# Mutational analysis of a minibinder against the exodeoxyribonuclease 7 small subunit

The target was the exodeoxyribonuclease 7 small subunit from Pseudomonadota.

Target sequence: MSPSKAKTAPAQANLPDDQAPPASFEAAVAELEALVDVMDSQNMGLDQLLTDYKRGAFLVKYCRDRLNQVRQEVTEIELGLNKPVAEGEQ

Starting binder sequence: NFNELLDMLDEILDLIEDAAIDLGLSKEFVRKAARQAFSYAIKVLKLFPKSIENGGLSPEEEKELKDLKKSIEDLKKAVKKEIKEVKKAQ

Backbone model:
Amino acid sequence: MSPSKAKTAPAQANLPDDQAPPASFEAAVAELEALVDVMDSQNMGLDQLLTDYKRGAFLVKYCRDRLNQVRQEVTEIELGLNKPVAEGEQ
Amino acid sequence: NFNELLDMLDEILDLIEDAAIDLGLSKEFVRKAARQAFSYAIKVLKLFPKSIENGGLSPEEEKELKDLKKSIEDLKKAVKKEIKEVKKAQ
């Protein structure tokens, strides 16, 4: 849908107001690599620059937030070694 | 750590965006600085899964992370310096 170029709903294709999250860290890395390759060009247009900038910045923020979640999950597992066994007992 | 580096990159990208809107940073500066920030983010994101899966980073990977930290700090300084120079020219 959002990556589609054949849909009859161009508002989805032409309006990147809502950024779609990447499927994984690996997907985020692949998108960032593609953006870096495009941004290597000195002939990059202003509209393309603004679009690619917003996407890349979103990807960085997404990954930062995801790493915070992973850090919290690791902490909870370590503390869970001291939790009561009966969390789901009731 | 990885969160600190991504937080710093996010801060750098916010600085660039705000200054580009308010002060009119050159397209070439924005393109180059954003490309560098995304490149550093890619490297950080590639190291993070290894740290979790391997229970840490190798000495070579630790050196890479330290080098990334210095590079990201230098990018932050370069962005702040450019903003200061543009403000002086007003």
């Amino acid at each position: 849908m959002s990556p589609s170029k054949a849909k009859t709903a161009p508002a989805q294709a032409n309006l990147p107001d809502d950024q779609a999250p990447p499927a994984s860290f690996e997907a985020a890395v692949a998108e960032l690599e593609a953006l870096v390759d495009v941004m290597d060009s000195q002939n990059m247009g202003l509209d393309q620059l603004l679009t690619d900038y917003k996407r890349g910045a979103f990807l960085v923020k997404y990954c930062r937030d995801r790493l915070n979640q992973v850090r919290q999950e690791v902490t909870e597992i370590e503390l869970g070694l001291n939790k009561p066994v009966a969390e789901g007992e009731q | 750590n990885f969160n600190e580096l991504l937080d710093m990159l996010d801060e750098i990208l916010d600085l660039i965006e705000d200054a580009a809107i308010d002060l009119g940073l050159s397209k070439e500066f924005v393109r180059k600085a954003a490309r560098q920030a995304f490149s550093y983010a890619i490297k950080v994101l590639k190291l993070f899964p290894k740290s979790i899966e391997n229970g840490g980073l190798s000495p070579e990977e630790e050196k890479e992370l330290k080098d990334l930290k210095k590079s990201i700090e230098d990018l932050k300084k370069a962005v702040k310096k450019e903003i200061k120079e543009v403000k002086k020219a007003q």

All structures and outcomes described here were computed, and none was measured experimentally.

1. The first step, I16L+E17R+L23I+K76L, left predicted affinity about unchanged, and the starting binder remained the working design. Binder R17 lay against target Y53 as the glutamate had, suggesting that this contact did not require a particular charge. Binder L16 only grazed that ring, where the isoleucine had rested against it. Positions 23 and 76 made no lasting target contact before or after.

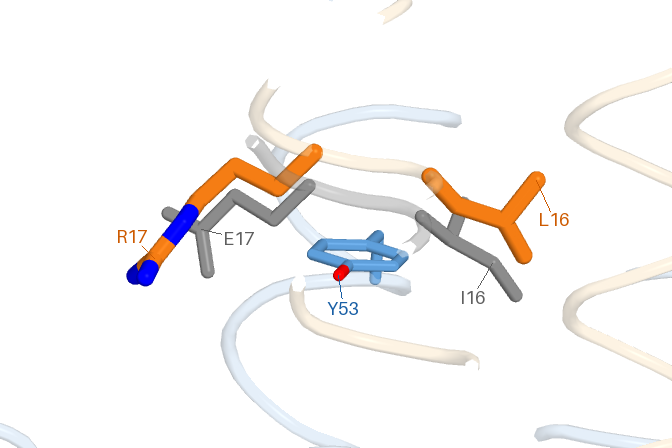
E17R and I16L near target Y53, with old side chains in gray, new ones in orange and target residues in blue. These views use one predicted model apiece and draw its polar contacts as dashes; some don't hold up in repeat predictions, and the text doesn't count them.

2. N1D+D14N+K27N+F38W ranked worse. Binder F38 had lain among target L32, M39, Y53, G56 and V60; the larger tryptophan reached D52 but lost L32 and V60, perhaps fitting this largely nonpolar pocket less well. Binder N14 gave up a salt bridge to target K61, and N27 a hydrogen bond to the backbone of target M44. A new salt bridge from binder D1 to target R71 apparently did not compensate.

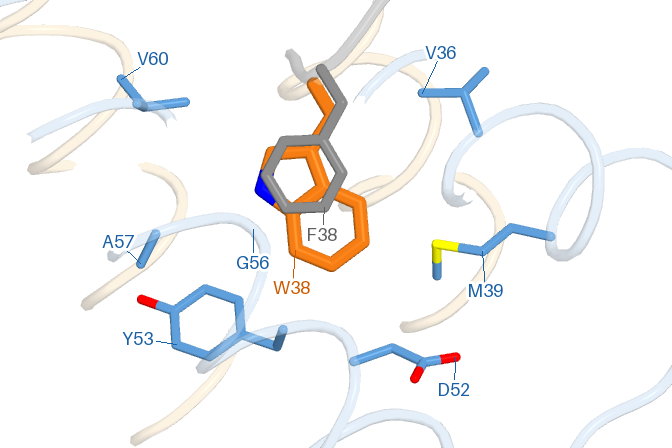
F38W among target M39, D52, Y53, G56 and V60.

3. F38E+I42R was predicted to destabilize the complex greatly. Glutamate at binder position 38 lost target Y53 and V60 and placed a charge beside L32 and M39, where shedding water would probably be costly. Binder R42 retained the isoleucine's contacts with target L32 and E33, leaving position 38 the likelier cause, although it was not isolated.

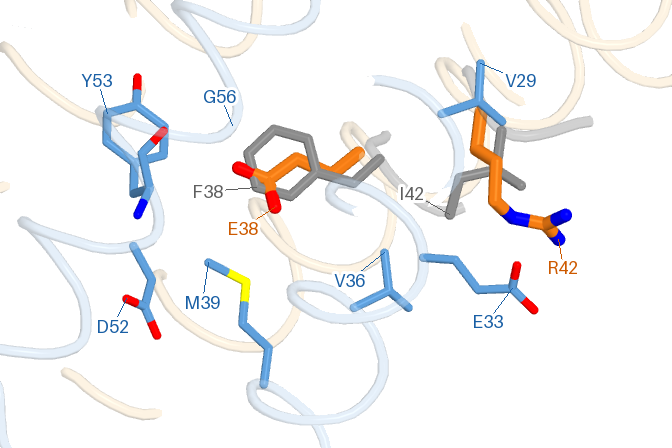
F38E and I42R with target E33, M39, Y53 and G56.

4. With V30A+A41D, predicted affinity rose, and this variant became the working design. Binder V30 had leaned on target L49 and Y53, whereas A30 made a backbone hydrogen bond to Y53, possibly because the smaller side chain allowed a closer approach. Binder D41 met target V60 more fully than alanine had, though aspartate is no obvious partner for valine. Binder E17 and I21 also gained contact with target L50. The two mutations' contributions could not be separated.

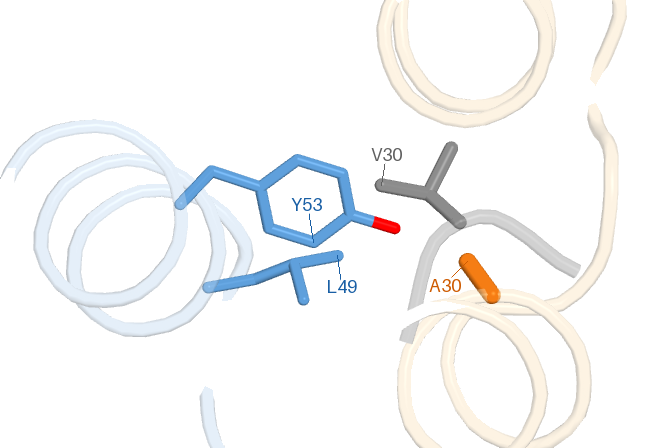
V30A beside target L49 and Y53.

5. D7P+I42R made the design less likely to bind, by the model. Binder R42 added a salt bridge to target E33, but P7 removed one to target R64, and binder N3 lost its hydrogen bonds to target R64 and N68. Proline, which lacks a backbone amide hydrogen, may also have disturbed the first helix.

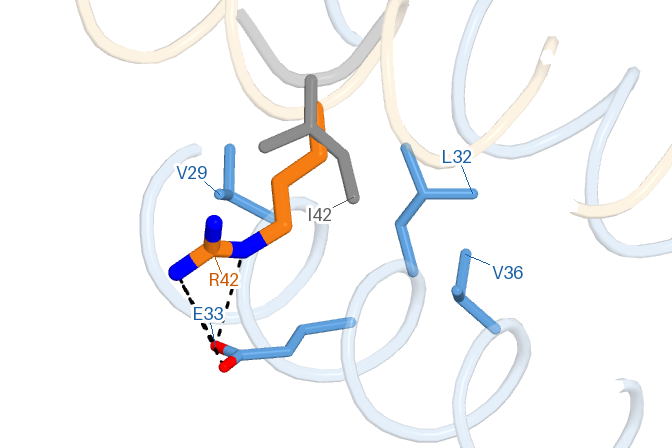
I42R near target V29, L32, E33 and V36.

6. Predicted affinity fell with N3D+R35E+F38I+S39E. Binder D3 formed salt bridges to target R64 and R71, and binder E39 settled against target V36. However, binder E35 brought a negative charge close to target D40, and binder I38 reached only target V36 and M39. Repulsion and an underfilled pocket plausibly outweighed the gains.

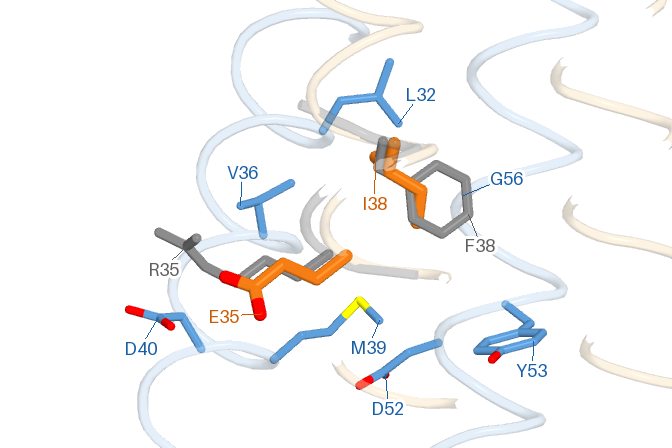
F38I and R35E with target V36, M39, D40 and Y53.

7. The combination E17D+I21S+A34L+F38D ranked worse than the working design. Binder D38 merely brushed target V36 and M39, giving up the phenylalanine's extensive packing, while the shorter side chains at 17 and 21 both lost target L50. Binder L34 added target L49, probably too little to replace the lost nonpolar contact.

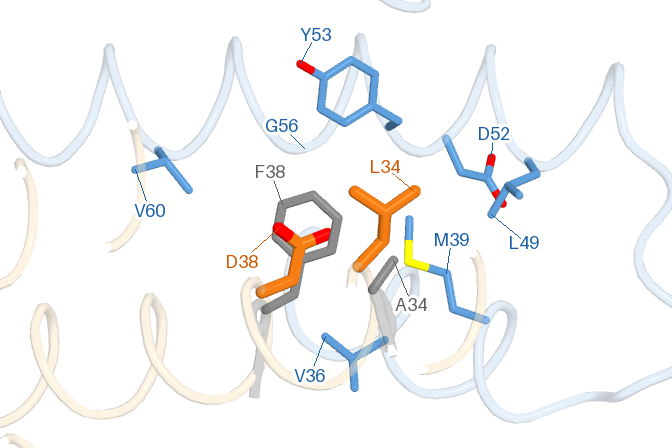
F38D and A34L with target V36, M39, L49 and Y53.

8. E17Q+R35Y had no appreciable effect on predicted affinity and was not retained. Binder Q17 preserved the contacts with target L50 and Y53. Tyrosine at 35 kept target V36 and exchanged M39 for D40, suggesting that this position could accept a large neutral side chain.

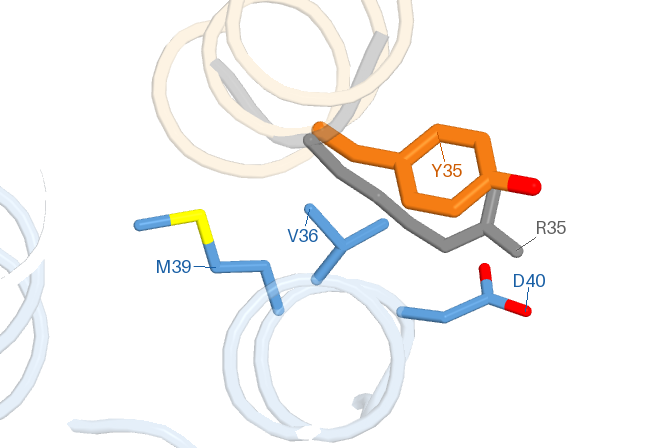
R35Y beside target V36, M39 and D40.

9. I16L+K27P+D41A+F48Y ranked about level with the working design, which was kept. Binder Y48 formed hydrogen bonds to target N68 and R71 that the phenylalanine side chain could not offer. Meanwhile, position 16 lost target Y53, position 27 lost target G45 and L46, and position 41 drew back from target V60. These gains and losses may have cancelled.

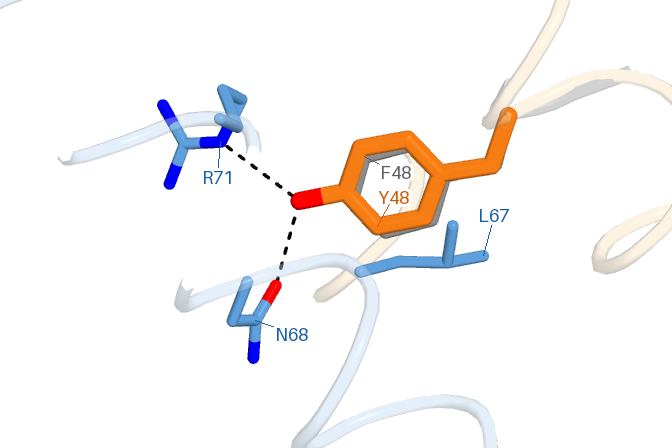
F48Y beside target L67, N68 and R71.

10. After I16F+F38W, predicted affinity fell sharply. Binder W38 again lost target L32 and V60, this time reaching L35 and D52, and binder F16 only skimmed target Y53. Contacts with target M44, L46 and L50 were lost elsewhere, as might happen if the added bulk displaced neighboring parts of the interface.

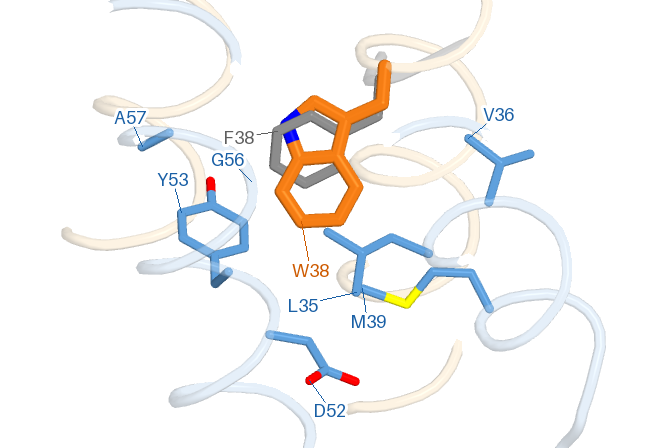
F38W among target L35, M39, D52, Y53 and G56.

11. K27R+K32R was predicted neither to stabilize nor to destabilize the complex, and was set aside. Both mutations conserved positive charge. Binder R27 lay against target G45 and L46 just as the lysine had, while position 32 lost only a marginal contact with target D40.

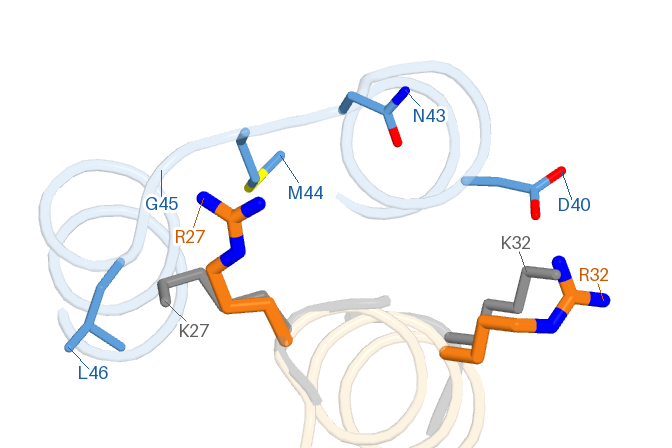
K27R and K32R with target D40, G45 and L46.

12. N3E+E17S+A20I+I42K left the ranking about the same and was not adopted. Binder E3 made salt bridges to target R64 and R71, perhaps offset by the loss of target L50 from positions 17 and 21, while binder I20 made only glancing contacts. Binder K42 still met target L32 and E33, presumably through the nonpolar stretch of its side chain.

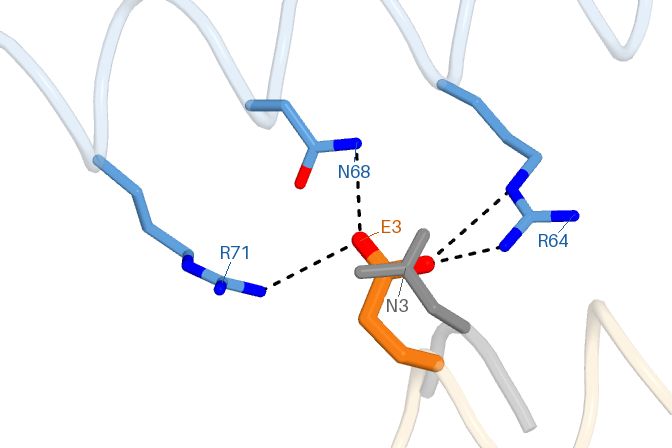
N3E near target R64, N68 and R71.

13. By the model, A30I+F48I was about as likely to bind as the working design, which stayed in place. Binder I30 traded the backbone hydrogen bond to target Y53 for contact with L49. Binder I48 kept target L67 but lost N68 and R71. Gains elsewhere, including a hydrogen bond from binder K27 to the target M44 backbone, may have compensated.

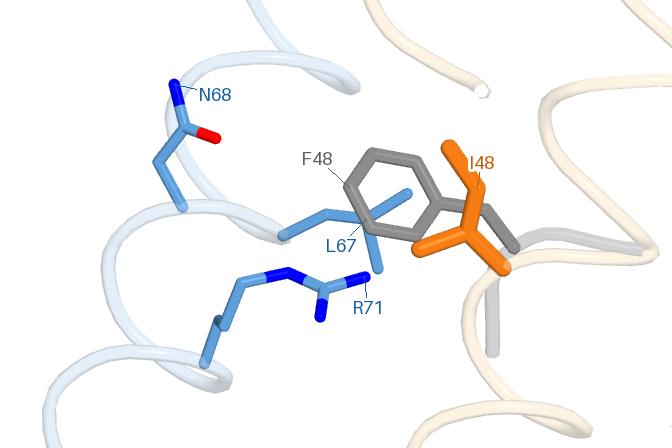
F48I beside target L67, N68 and R71.

14. D7E+L45A ranked far worse. Despite keeping its charge, binder E7 touched target R64 without the aspartate's salt bridge, which suggested that side-chain length mattered. Binder A45 contacted target F25 instead of C63 and probably left a gap where leucine had covered nonpolar surface. Either mutation could have dominated.

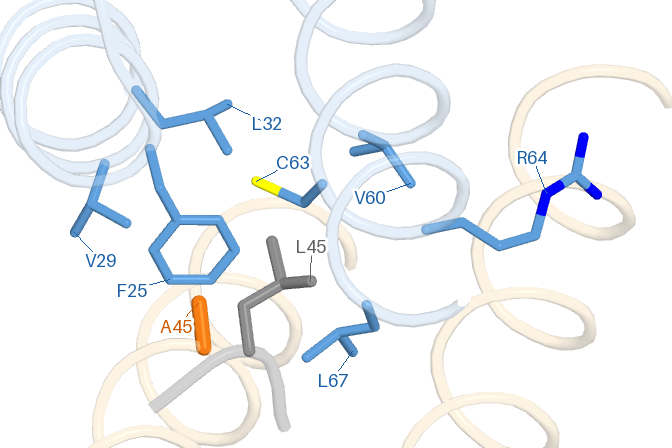
L45A with target F25, V60, C63 and L67.

15. E17A+F48Y was predicted to stabilize the complex, and both mutations were carried forward. Binder Y48 kept its ring against target L67 and R71 and added a hydrogen bond to N68. Binder A17 retained target Y53 but lost L50, and binder I52 gained target V74. The new hydroxyl plausibly helped, but F48Y had brought no net gain with different partners in step 9, so it could not be credited alone.

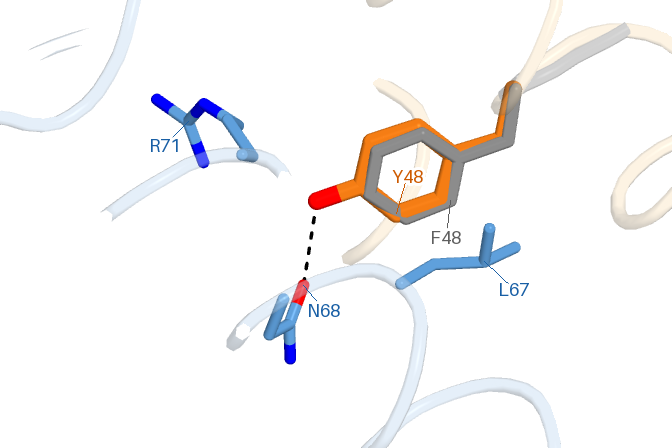
F48Y beside target L67, N68 and R71, with the old binder superimposed on the new pose.

16. D7L+D10G+R31H+F38V produced a large fall in predicted affinity. Binder D7 and D10 had each formed a salt bridge to target R64, and both bridges disappeared. Binder H31 exchanged target M39 for L49, while the small V38 side chain reached only target V36 and M39. Lost charge pairing and lost pocket filling probably both contributed, and glycine may have loosened the first helix.

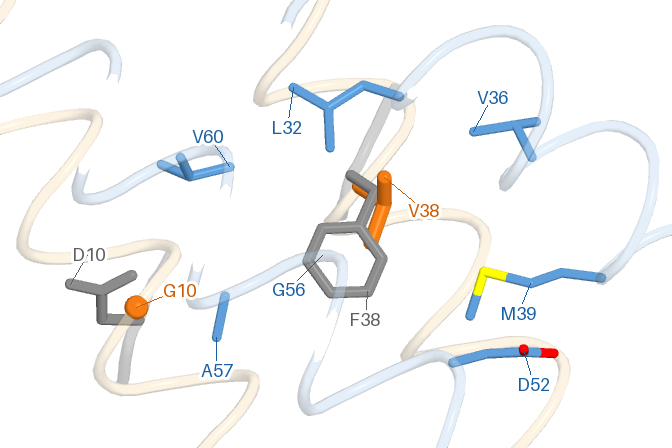
F38V and D10G with target L32, V36, M39 and V60.

17. I42G+L45M was less likely to bind, according to the model. Binder M45 extended its contacts from target C63 to V60 and R64 as well. Glycine at 42, however, gave up the isoleucine's packing against target L32, E33 and V36. That loss, together with glycine's low helix propensity, may have outweighed any benefit of methionine.

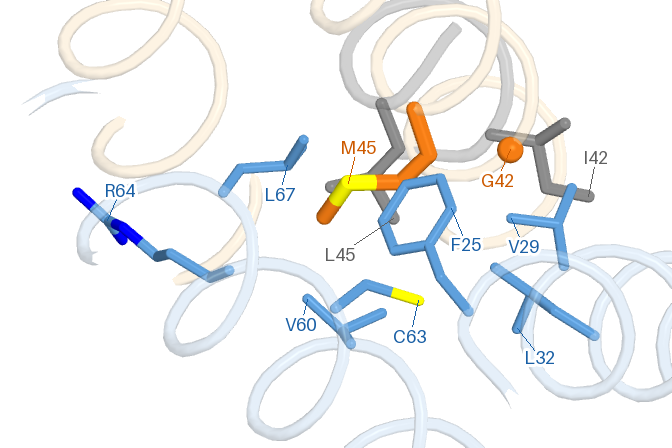
L45M and I42G with target L32, V60, C63 and R64.

18. K32Q+I52T was predicted to destabilize the complex. Binder I52 had rested against target L67, R71 and V74, whereas the smaller, more polar threonine held no persistent contact. Position 32 lost only its faint contact with target D40, as it had without penalty in step 11, so I52T was the more probable cause.

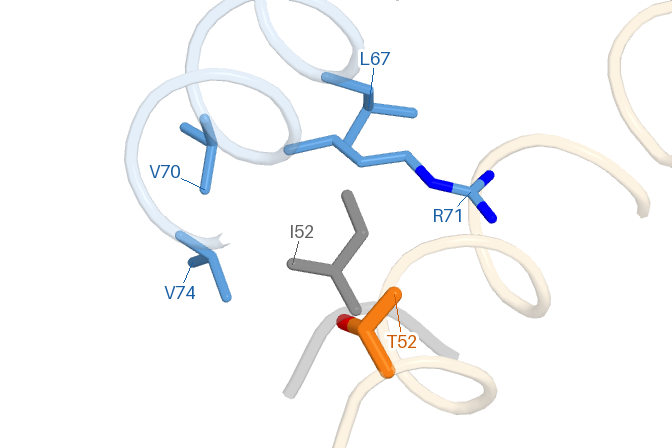
I52T near target L67, V70, R71 and V74.

19. I16L+K27V+A34G+E60D ranked better and became the working design. Binder V27 contacted target G45, L46 and L49, where lysine had held only L46, a plausible advantage for a compact nonpolar side chain beside leucines. Binder L16 gained target Y53, although I16L had not improved that contact in steps 1 or 9. Binder G34 made only slight contacts and D60 none that lasted, so the interface did not explain any contribution from them.

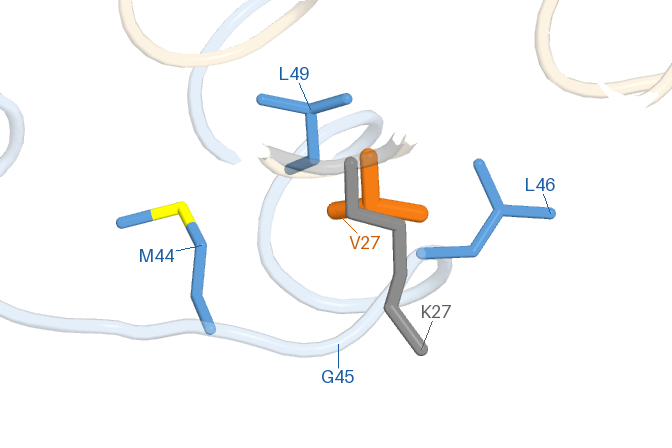
K27V beside target M44, G45, L46 and L49.

The best design overall came from step 19 and carried I16L+E17A+K27V+V30A+A34G+A41D+F48Y+E60D, accumulated in steps 4, 15 and 19. It ranked far better than the starting binder, and its interface was predicted with confidence.

Final binder sequence: NFNELLDMLDEILDLLADAAIDLGLSVEFARKAGRQAFSYDIKVLKLYPKSIENGGLSPDEEKELKDLKKSIEDLKKAVKKEIKEVKKAQ

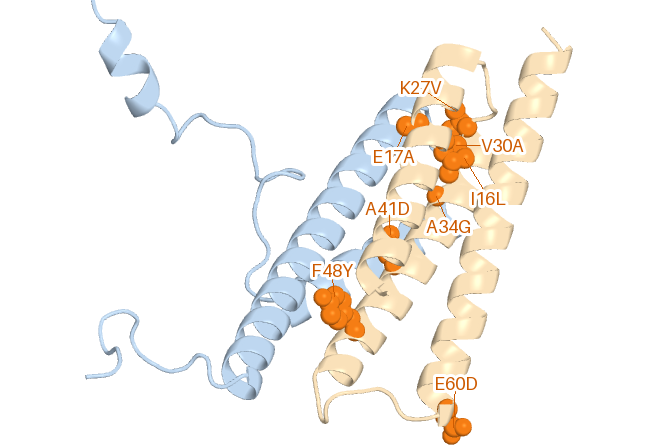
The whole final complex, with the target in pale blue, the binder in pale orange and side chains that differ from the start as orange spheres.

Taken together, the predictions favored a binder with a nonpolar center on its second helix: F38 among target L32, M39, Y53 and G56, supported by substantial side chains at 42 against target L32, at 45 against target C63, and at 52 near target R71. On the first helix, they favored aspartates at 7 and 10 paired with target R64. The improved designs also combined alanines at 17 and 30 beside target Y53, valine at 27 against target L46 and L49, and tyrosine at 48 hydrogen-bonded to target N68, although none of these was tested alone.

The clearest change to avoid was replacing binder F38, since every variant with a larger, smaller or acidic residue there ranked worse, always alongside other mutations. The predictions also disfavored variants that shrank binder positions 42, 45 or 52, broke the salt bridges to target R64, or placed an acid beside target D40. Extra salt bridges from binder positions 1, 3 or 42 never accompanied a better ranking.